# Supplementary Note: Stepwise redesign of a minibinder against a HigA-family antidote protein

The surface covered by the binder was formed by the target's N-terminal segment, with its small hydrophobic and polar residues, and by neighbouring helices carrying a cluster of acidic side chains. The target was an addiction module antidote protein of the HigA family, and the binder was a minibinder of 87 residues. Nothing was measured in a laboratory: structures and outcomes alike were computed, each effect being called from how favourably a structure prediction model judged the interface.

Target sequence: MTDFTTFETPAPHPGEHLREDYLPDYGLTAGALARAMGLKDRTRIERLIREKQPVTADTALRLARVFGTSADFWINLQTTHDLSKAAIAARDDLAKIQPLAPR

Starting binder sequence: MSSRERALFILVIARQYFGGDGGIFDEEDFAPELFDDVADLGRALVRNLRRRGGPRSKRRVRRLIEHLRRQKVDADAFIAILERYLR

Co-folded model of the target and the binder:
């Protein structure tokens, strides 16, 4: 089990990987990706690559179709980012919590 | 932190850069129980990068190395193996 309190900086937001690797690798703009994903406009992708919104389940499914990944890959990027970021922010508070024993 | 715990942490991070590419980070090649230390993990990743990587893989390797250097976990042996791949 990964101890997320080991992180010193958060794992990258999925938008970083999309912006820095996937868009350039495929020669895509945010607008072109939005069209390939069947989205109404580019706003969702622009917010994602600016790291202003999370990957949702719907977005993960669409990215998986476009890039030939699993949807779980994108969800796991988001989860690891969220957990690492939260663990850093709350390290001292989390250290105070003691496990409970089951009845 | 044990050598195995270090390898498992690095595995979590490396999967972020290569887990979407079929063949580079196959679940069968990177099951947590297969690695006793970080050098074993590095050699496995380089083997698959040499067999299945493209020119774009080196950018991702550089990004992975840069990220690992910002973490406290000692990844030096893993990084050294990846740096040889980049040369």
């Amino acid at each position: 089990m990964t101890d997320f309190t080991t992180f010193e900086t958060p794992a990258p937001h999925p938008g970083e990987h999309l912006r820095e690797d996937y868009l350039p690798d495929y020669g895509l703009t945010a607008g072109a990706l939005a069209r390939a994903m069947g989205l109404k406009d580019r706003t969702r992708i622009e917010r994602l690559i600016r790291e202003k919104q999370p990957v949702t389940a719907d977005t993960a499914l669409r990215l998986a179709r476009v890039f030939g990944t699993s949807a779980d890959f994108w969800i796991n990027l988001q989860t690891t980012h969220d957990l690492s970021k939260a663990a850093i922010a709350a390290r001292d508070d989390l250290a105070k919590i003691q496990p409970l024993a089951p009845r | 932190m044990s050598s195995r715990e270090r390898a498992l942490f690095i595995l979590v991070i490396a999967r972020q850069y290569f887990g979407g590419d079929g063949g580079i980070f196959d679940e069968e090649d990177f099951a947590p129980e297969l690695f006793d230390d970080v050098a074993d993990l590095g050699r496995a990743l380089v083997r698959n990068l040499r067999r299945r990587g493209g020119p774009r893989s080196k950018r991702r390797v550089r990004r992975l190395i840069e990220h690992l250097r910002r973490q406290k976990v000692d990844a030096d042996a893993f990084i050294a193996i990846l740096e040889r791949y980049l040369r």

In the starting model, binder helix 1 lay against target T2, T6, F7, H17 and L77. Binder helix 3 presented R59, R60 and R63 to target E16, E20, D21 and D25, and the loop after it placed Q71 and K72 beside target E8 and T9. Each mutant below was built on the best design so far and compared with it.

## 1. Q16->I/G20->I/R63->H/K72->R

Binder Q16, on helix 1, packed on target L77, while G20, in the following loop, only grazed target Y22, T69 and F73. R63, on helix 3, made salt bridges to target E16 and D21 and a hydrogen bond to H17. K72 packed on target E8. Carrying these four edits, the binder was predicted to be far weaker than the best design so far, and it was set aside. The model gave no reliable placement, so new contacts could not be read. Replacing R63 probably contributed, since histidine is a poorer partner for two acids, but the edits were not separated.

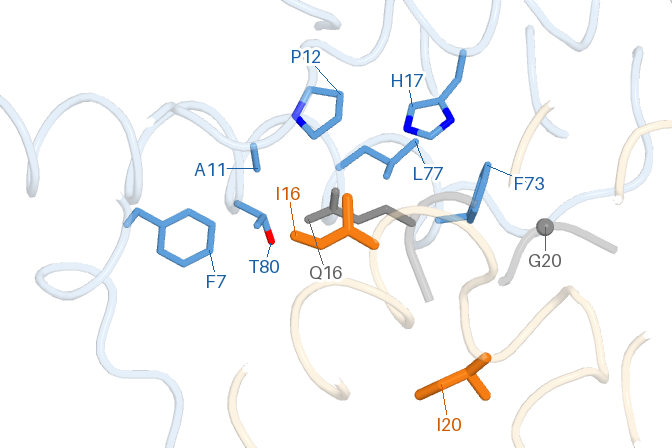
Close-up of Q16->I and G20->I, with old side chains in gray, new ones in orange and target residues, including F73 and L77, in blue. Only one of the repeated predictions is pictured each time, with dashes for its possible hydrogen bonds; the text follows the consensus of the predictions, so the two can differ.

## 2. Y17->F/R70->K

Binder Y17, on helix 1, packed on target H17. R70, near the end of helix 3, lightly touched target E8 and T9. This pair of edits was one that tended to improve binding, by prediction, and the mutant became the best design so far. F17 packed on target P12 as well as H17, and K70 kept the light contacts of its predecessor. A plausible reason is that phenylalanine, lacking the hydroxyl, suited this partly nonpolar pocket. Binder H67 also gained a hydrogen bond to target E16, although R59 lost its bonds to E20 and D21.

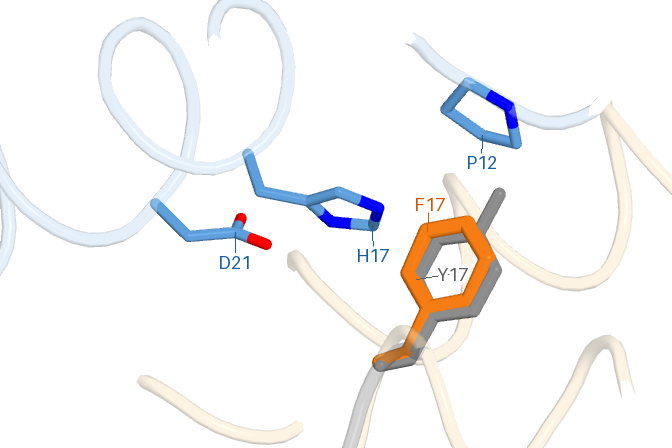
Close-up of Y17->F beside target P12, H17 and D21.

## 3. I13->F/R60->F/K70->S/Q71->S

Binder I13 packed on target F7 from helix 1. R60, on helix 3, packed on target D21 and Y22 and formed salt bridges with D21 and D25. K70 brushed target E8 and T9, and Q71 hydrogen-bonded to the backbone of both and to the T9 side chain. Under these edits, binding to the target was predicted to be much worse, and the mutant was not kept. F13 reached more of the target, packing on F7, P10, A11 and P12. However, F60 lost both salt bridges and S71 lost its hydrogen bonds, polar losses that probably outweighed the added packing.

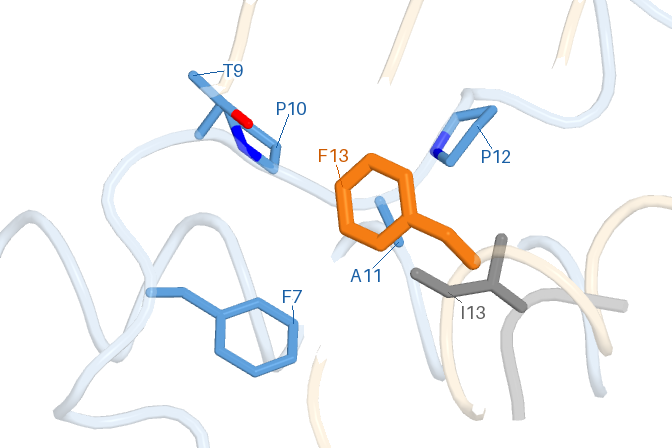
Close-up of I13->F near target F7, P10, A11 and P12.

## 4. F17->W/G20->A

Binder F17 packed on target P12 and H17, and loop residue G20 lay loosely against target Y22, T69 and F73. Carrying F17->W/G20->A, the binder was probably much weaker than the best design so far, which was retained. W17 still packed on P12 and H17, and A20 now packed on Y22. The listed contacts therefore did not explain the predicted loss; the extra bulk at either position may have been poorly accommodated.

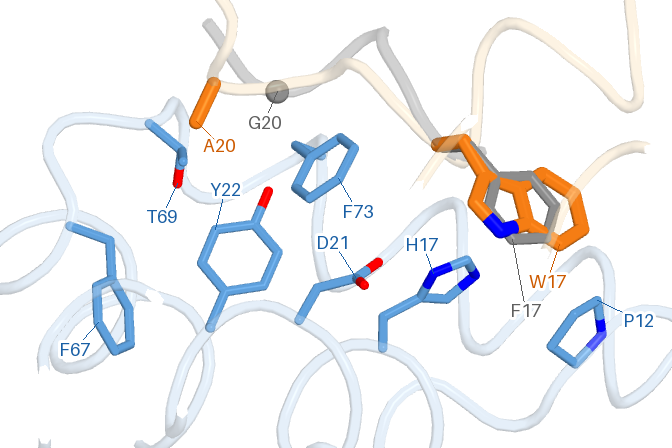
Close-up of F17->W and G20->A with target residues including P12, H17 and Y22.

## 5. F9->M/R56->K

Binder F9, on helix 1, packed on target T6 and F7. R56, in the loop before helix 3, packed on target D25. These edits tended to leave binding alone, according to the model, and the mutant was not carried forward. M9 packed on the same two target residues, and K56 stayed on D25 while adding a hydrogen bond to its backbone. Both replacements preserved the general character of the originals, one hydrophobic and one positively charged, which probably accounts for the small effect.

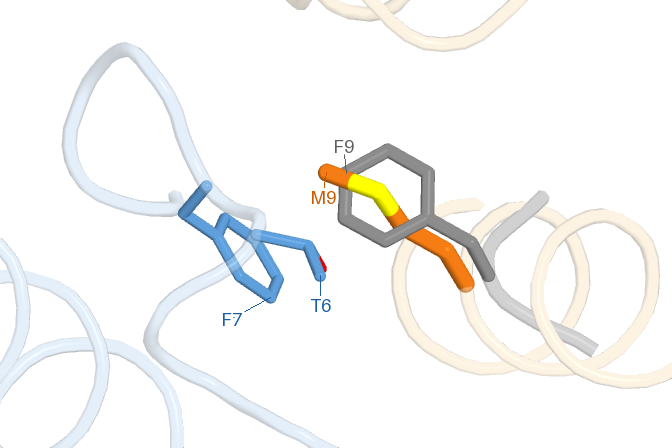
Close-up of F9->M against target T6 and F7.

## 6. F17->L/G19->P/R59->P/R63->Y

Binder F17 packed on target P12 and H17, and G19 sat at the edge of target F73. R59 formed a salt bridge with target D25. R63 bridged target E16 and D21 and hydrogen-bonded to H17. Under this set of edits, predicted binding was much worse, and the best design so far stood. No dependable pose emerged from which to read contacts. The likeliest single cause was the removal of two positive charges facing an acidic surface, though proline within helix 3 could also have been disruptive.

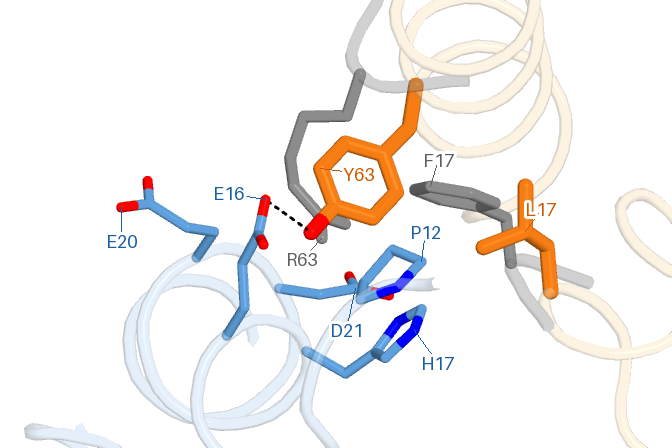
Close-up of R63->Y and F17->L with target P12, E16, H17, E20 and D21.

## 7. Q71->E/K72->L

Binder Q71 hydrogen-bonded to target T9 and to the backbone of E8 and T9, while its neighbour K72 packed on target E8. With Q71->E/K72->L, the binder was expected to be far weaker than the best design so far, and it was dropped. E71 merely packed on T9, and L72 had no lasting contact with the target. Near the acidic E8, exchanging a neutral side chain for a negative one and a positive one for a neutral one was probably unfavourable. New salt bridges from binder R56 to D25 and R59 to D21 did not compensate.

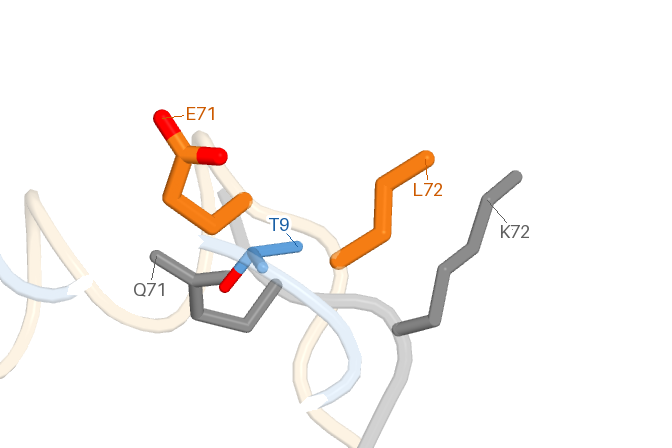
Close-up of Q71->E and K72->L near target T9, with the old binder laid onto the new pose.

## 8. R15->Y/G19->I

Binder R15, on helix 1, and G19, in the loop after it, each made only marginal contact with target F73. The two edits tended to worsen binding in the prediction, and the mutant was rejected. Y15 had no stable target contact, and I19 remained at the margin of F73. Elsewhere, binder R60 no longer packed on target Y22, nor R63 on D21. The local contacts gave no clear reason for the decline.

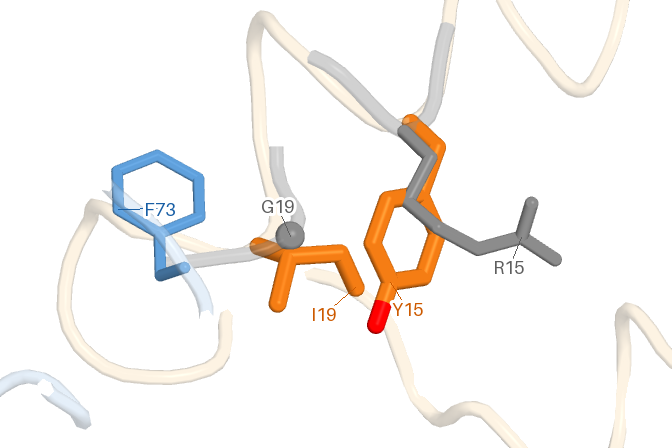
Close-up of G19->I and R15->Y near target F73.

## 9. I13->M/G20->L/Q71->M/K72->I

Binder I13 packed on target F7, and G20 touched target Y22, T69 and F73 only lightly. Q71 held target E8 and T9 through hydrogen bonds, and K72 packed on E8. Under these four edits, binding was predicted to be much worse, and the mutant was discarded. M13 still packed on F7, L20 packed on Y22 and Y26, and I72 stayed on E8. M71 packed on F7 instead of bonding to E8 and T9; that loss of polar pairing was a probable contributor.

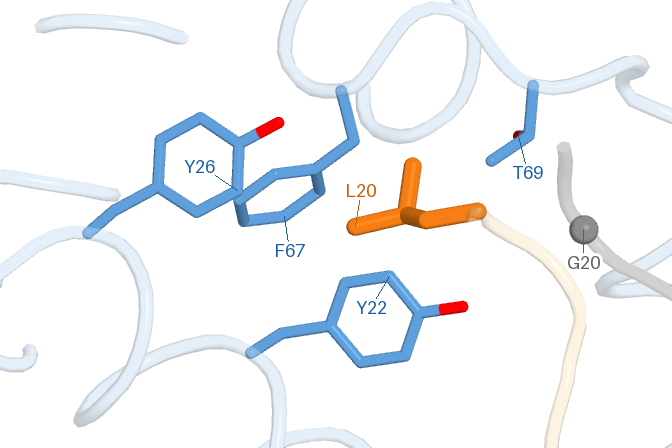
Close-up of G20->L near target Y22, Y26, F67 and T69, with the old binder laid onto the new pose.

## 10. R60->F/Q71->T

Binder R60 packed on target D21 and Y22 and bridged D21 and D25, while Q71 hydrogen-bonded to target E8 and T9. Carrying both edits, the binder was probably far weaker than the best design so far, which remained in place. The model did not settle on a trustworthy arrangement. Phenylalanine cannot pair with acids as arginine does, so a lost charge interaction was a likely factor, but Q71->T changed at the same time.

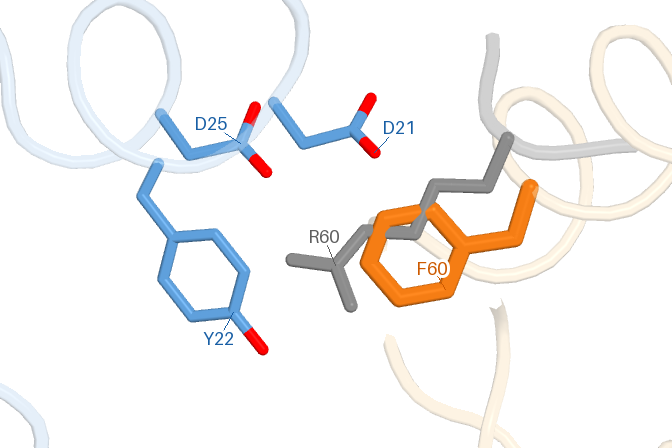
Close-up of R60->F near target D21, Y22 and D25.

## 11. S3->E/D29->K

Binder S3, near the start of helix 1, and D29, in a loop, had no established contact with the target. These edits tended to improve binding, as predicted, and the mutant was adopted as the best design so far. Neither E3 nor K29 touched the target. Binder R59 gained a hydrogen bond to the backbone of target E20, but F17 lost its packing on P12, and R63 lost its hydrogen bond to H17 and its packing on D21. The contacts did not explain the gain.

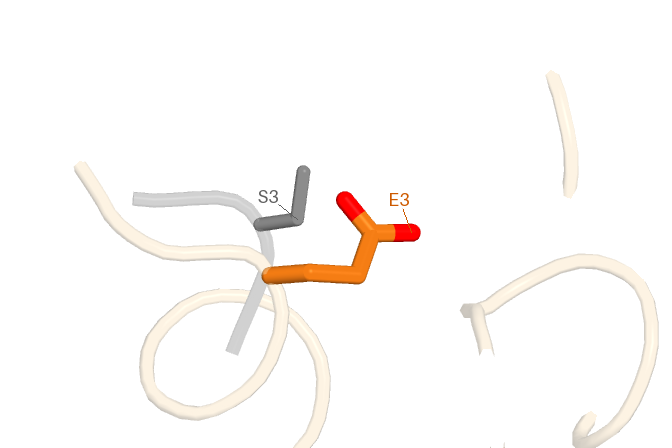
Close-up of S3->E, with no target residue close enough to be drawn.

## 12. F9->Q/Q16->R/R63->E/Q71->A

Binder F9 packed on target T6 and F7, and Q16 on L77. R63 packed on target E16 and E20 with salt bridges to E16 and D21, and Q71 hydrogen-bonded to target E8 and T9. Under this combination, predicted binding was much worse, and the mutant was abandoned. No reliable interface was available for comparison. Reversing the charge at position 63 would have set glutamate against acidic target residues, probably causing repulsion, although three other contacts changed as well.

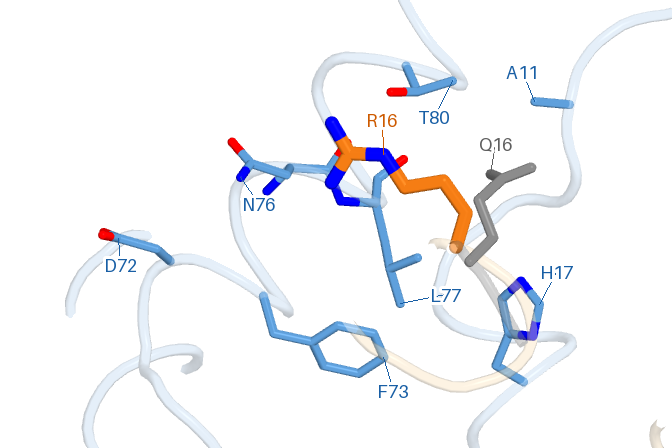
Close-up of Q16->R near target residues including F73 and L77, with the variant laid onto the earlier design's pose.

## 13. R56->K/R60->V/Q71->V/K72->F

Binder R56 packed on target D25 and hydrogen-bonded to its backbone. R60 packed on target D21 and Y22 with salt bridges to D21 and D25. Q71 hydrogen-bonded to target E8 and T9, and K72 packed on E8. With all four edits, the binder was modelled as far weaker than the best design so far, and it went no further. K56 kept its predecessor's contacts. F72 packed on T6 and E8, with a backbone-to-backbone hydrogen bond to T6, and V71 packed on F7. V60 scarcely met D21, so the missing charge pairing there was a probable contributor.

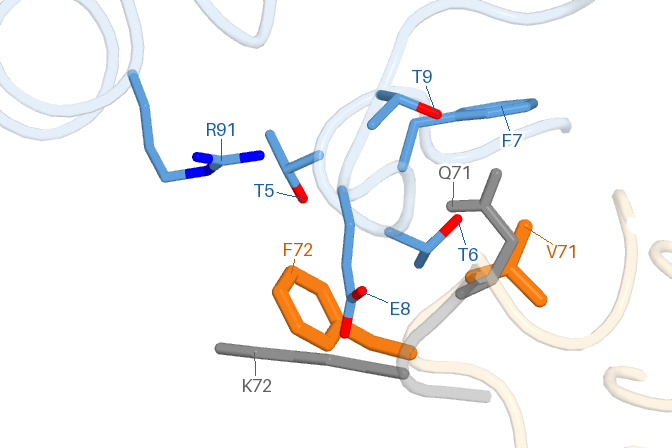
Close-up of K72->F and Q71->V near target residues including T6, F7, E8 and T9.

## 14. G20->K/K70->R

Binder G20 lightly touched target Y22, G68, T69 and F73, and K70 did the same to target E8 and T9. The pair tended to worsen binding, by prediction, and was not retained. K20 kept only a slight contact with F73, and R70 behaved much as K70 had. Binder F17 regained packing on P12 and R63 its hydrogen bond to H17, whereas R60 lost its packing on Y22. These mixed changes did not account for the result.

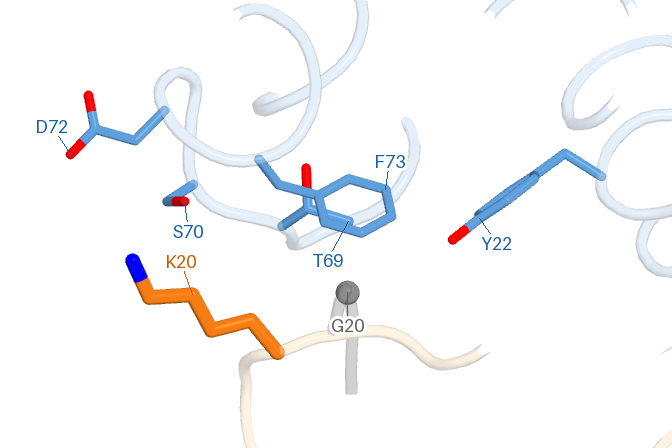
Close-up of G20->K near target Y22, T69, S70, D72 and F73.

## 15. L8->F/F17->Y/K72->P/V73->E

Binder L8, on helix 1, packed on target M1, and F17 on target H17. K72 packed on target E8, while V73 barely reached T6. Under these edits, binding was predicted to be worse, and the best design so far was kept. F8 packed on T2, D3 and F4, and Y17 packed on P12 and H17. P72 lost the target, and E73 placed a negative charge close to E8. That like-charge approach was a likely penalty, though its share could not be isolated.

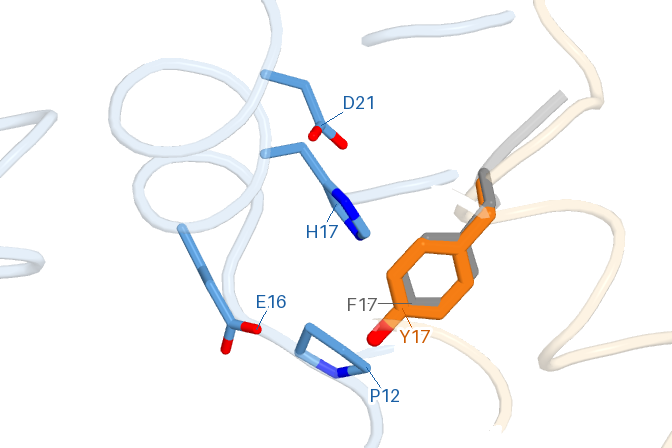
Close-up of F17->Y near target P12, E16, H17 and D21.

## 16. L8->E/I13->M/F25->M/R51->E

Binder L8 packed on target M1, and I13 on target F7. F25, in a loop, and R51, on helix 2, had no steady contact with the target. Carrying these edits, the binder was probably stronger than the best design so far, and it took that place. E8 hydrogen-bonded to the backbone of target M1 and T2 while still packing on M1. M13 stayed on F7, M25 and E51 remained without target contact, and F17 again packed on P12. The polar side chain at position 8 probably helped by pairing with exposed backbone, but the other edits may have contributed.

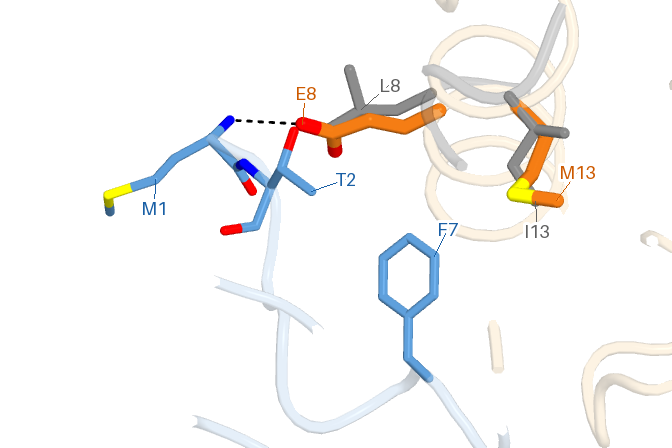
Close-up of L8->E and I13->M near target M1, T2 and F7.

## 17. F9->Y/F17->S

Binder F9 packed on target T6 and F7, and F17 on target P12 and H17. These edits tended to worsen binding greatly, by prediction, and the mutant was not adopted. Y9 packed only on F7, and S17 barely met H17. Serine is small and polar, so the loss of hydrophobic packing at position 17 was a probable cause, with an unresolved contribution from position 9.

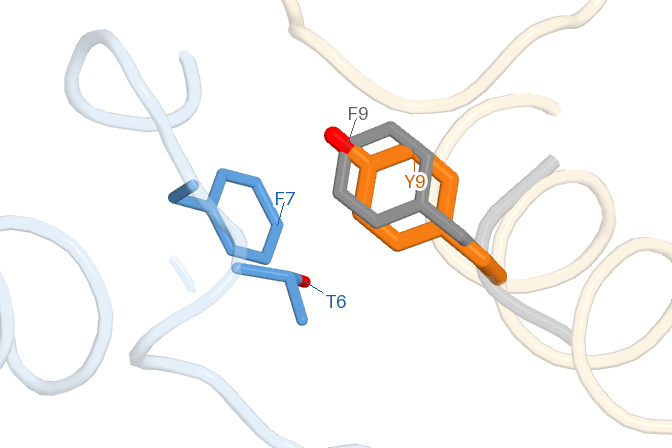
Close-up of F9->Y and its target neighbours T6 and F7.

## Overall best design and what this target wants

The overall best was the mutant from section 16, predicted to bind far better than the starting design.

Final binder sequence: MSERERAEFILVMARQFFGGDGGIMDEEKFAPELFDDVADLGRALVRNLRERGGPRSKRRVRRLIEHLRKQKVDADAFIAILERYLR

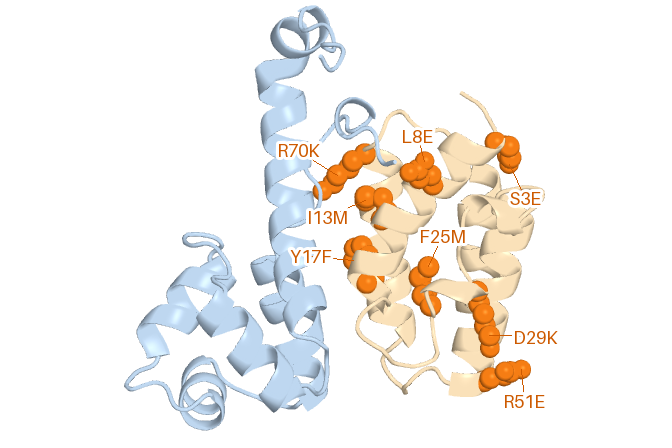
The whole final complex, with the target in pale blue, the binder in pale orange and the side chains that differ from the start as orange spheres.

The predictions favored keeping arginine at binder positions 59, 60 and 63, facing target E16, E20, D21 and D25. Every mutant that replaced one of them was predicted to be much weaker, though always alongside other edits. Position 56 accepted lysine in one neutral pair, which suggested that positive charge mattered more there than arginine itself.

Glutamine was favored at position 71, where it hydrogen-bonded to target E8 and T9; all its replacements appeared in much weaker mutants. Lysine at 72 was also best left alone, and negative charge near target E8 was best avoided.

On helix 1, the predictions favored phenylalanine at 17, against target P12 and H17, and a hydrophobic residue at 9, against T6 and F7, where methionine was tolerated in a neutral pair. Methionine at 13 occurred in both a better and a much weaker mutant, so it seemed compatible with F7 rather than decisive. Glutamate at 8 was promising for reaching the backbone of M1 and T2. Q16 was best retained, as were the glycines at 19 and 20, since no mutant altering them improved, even when new packing appeared. Gains from edits away from the target, such as S3->E/D29->K, remained unexplained.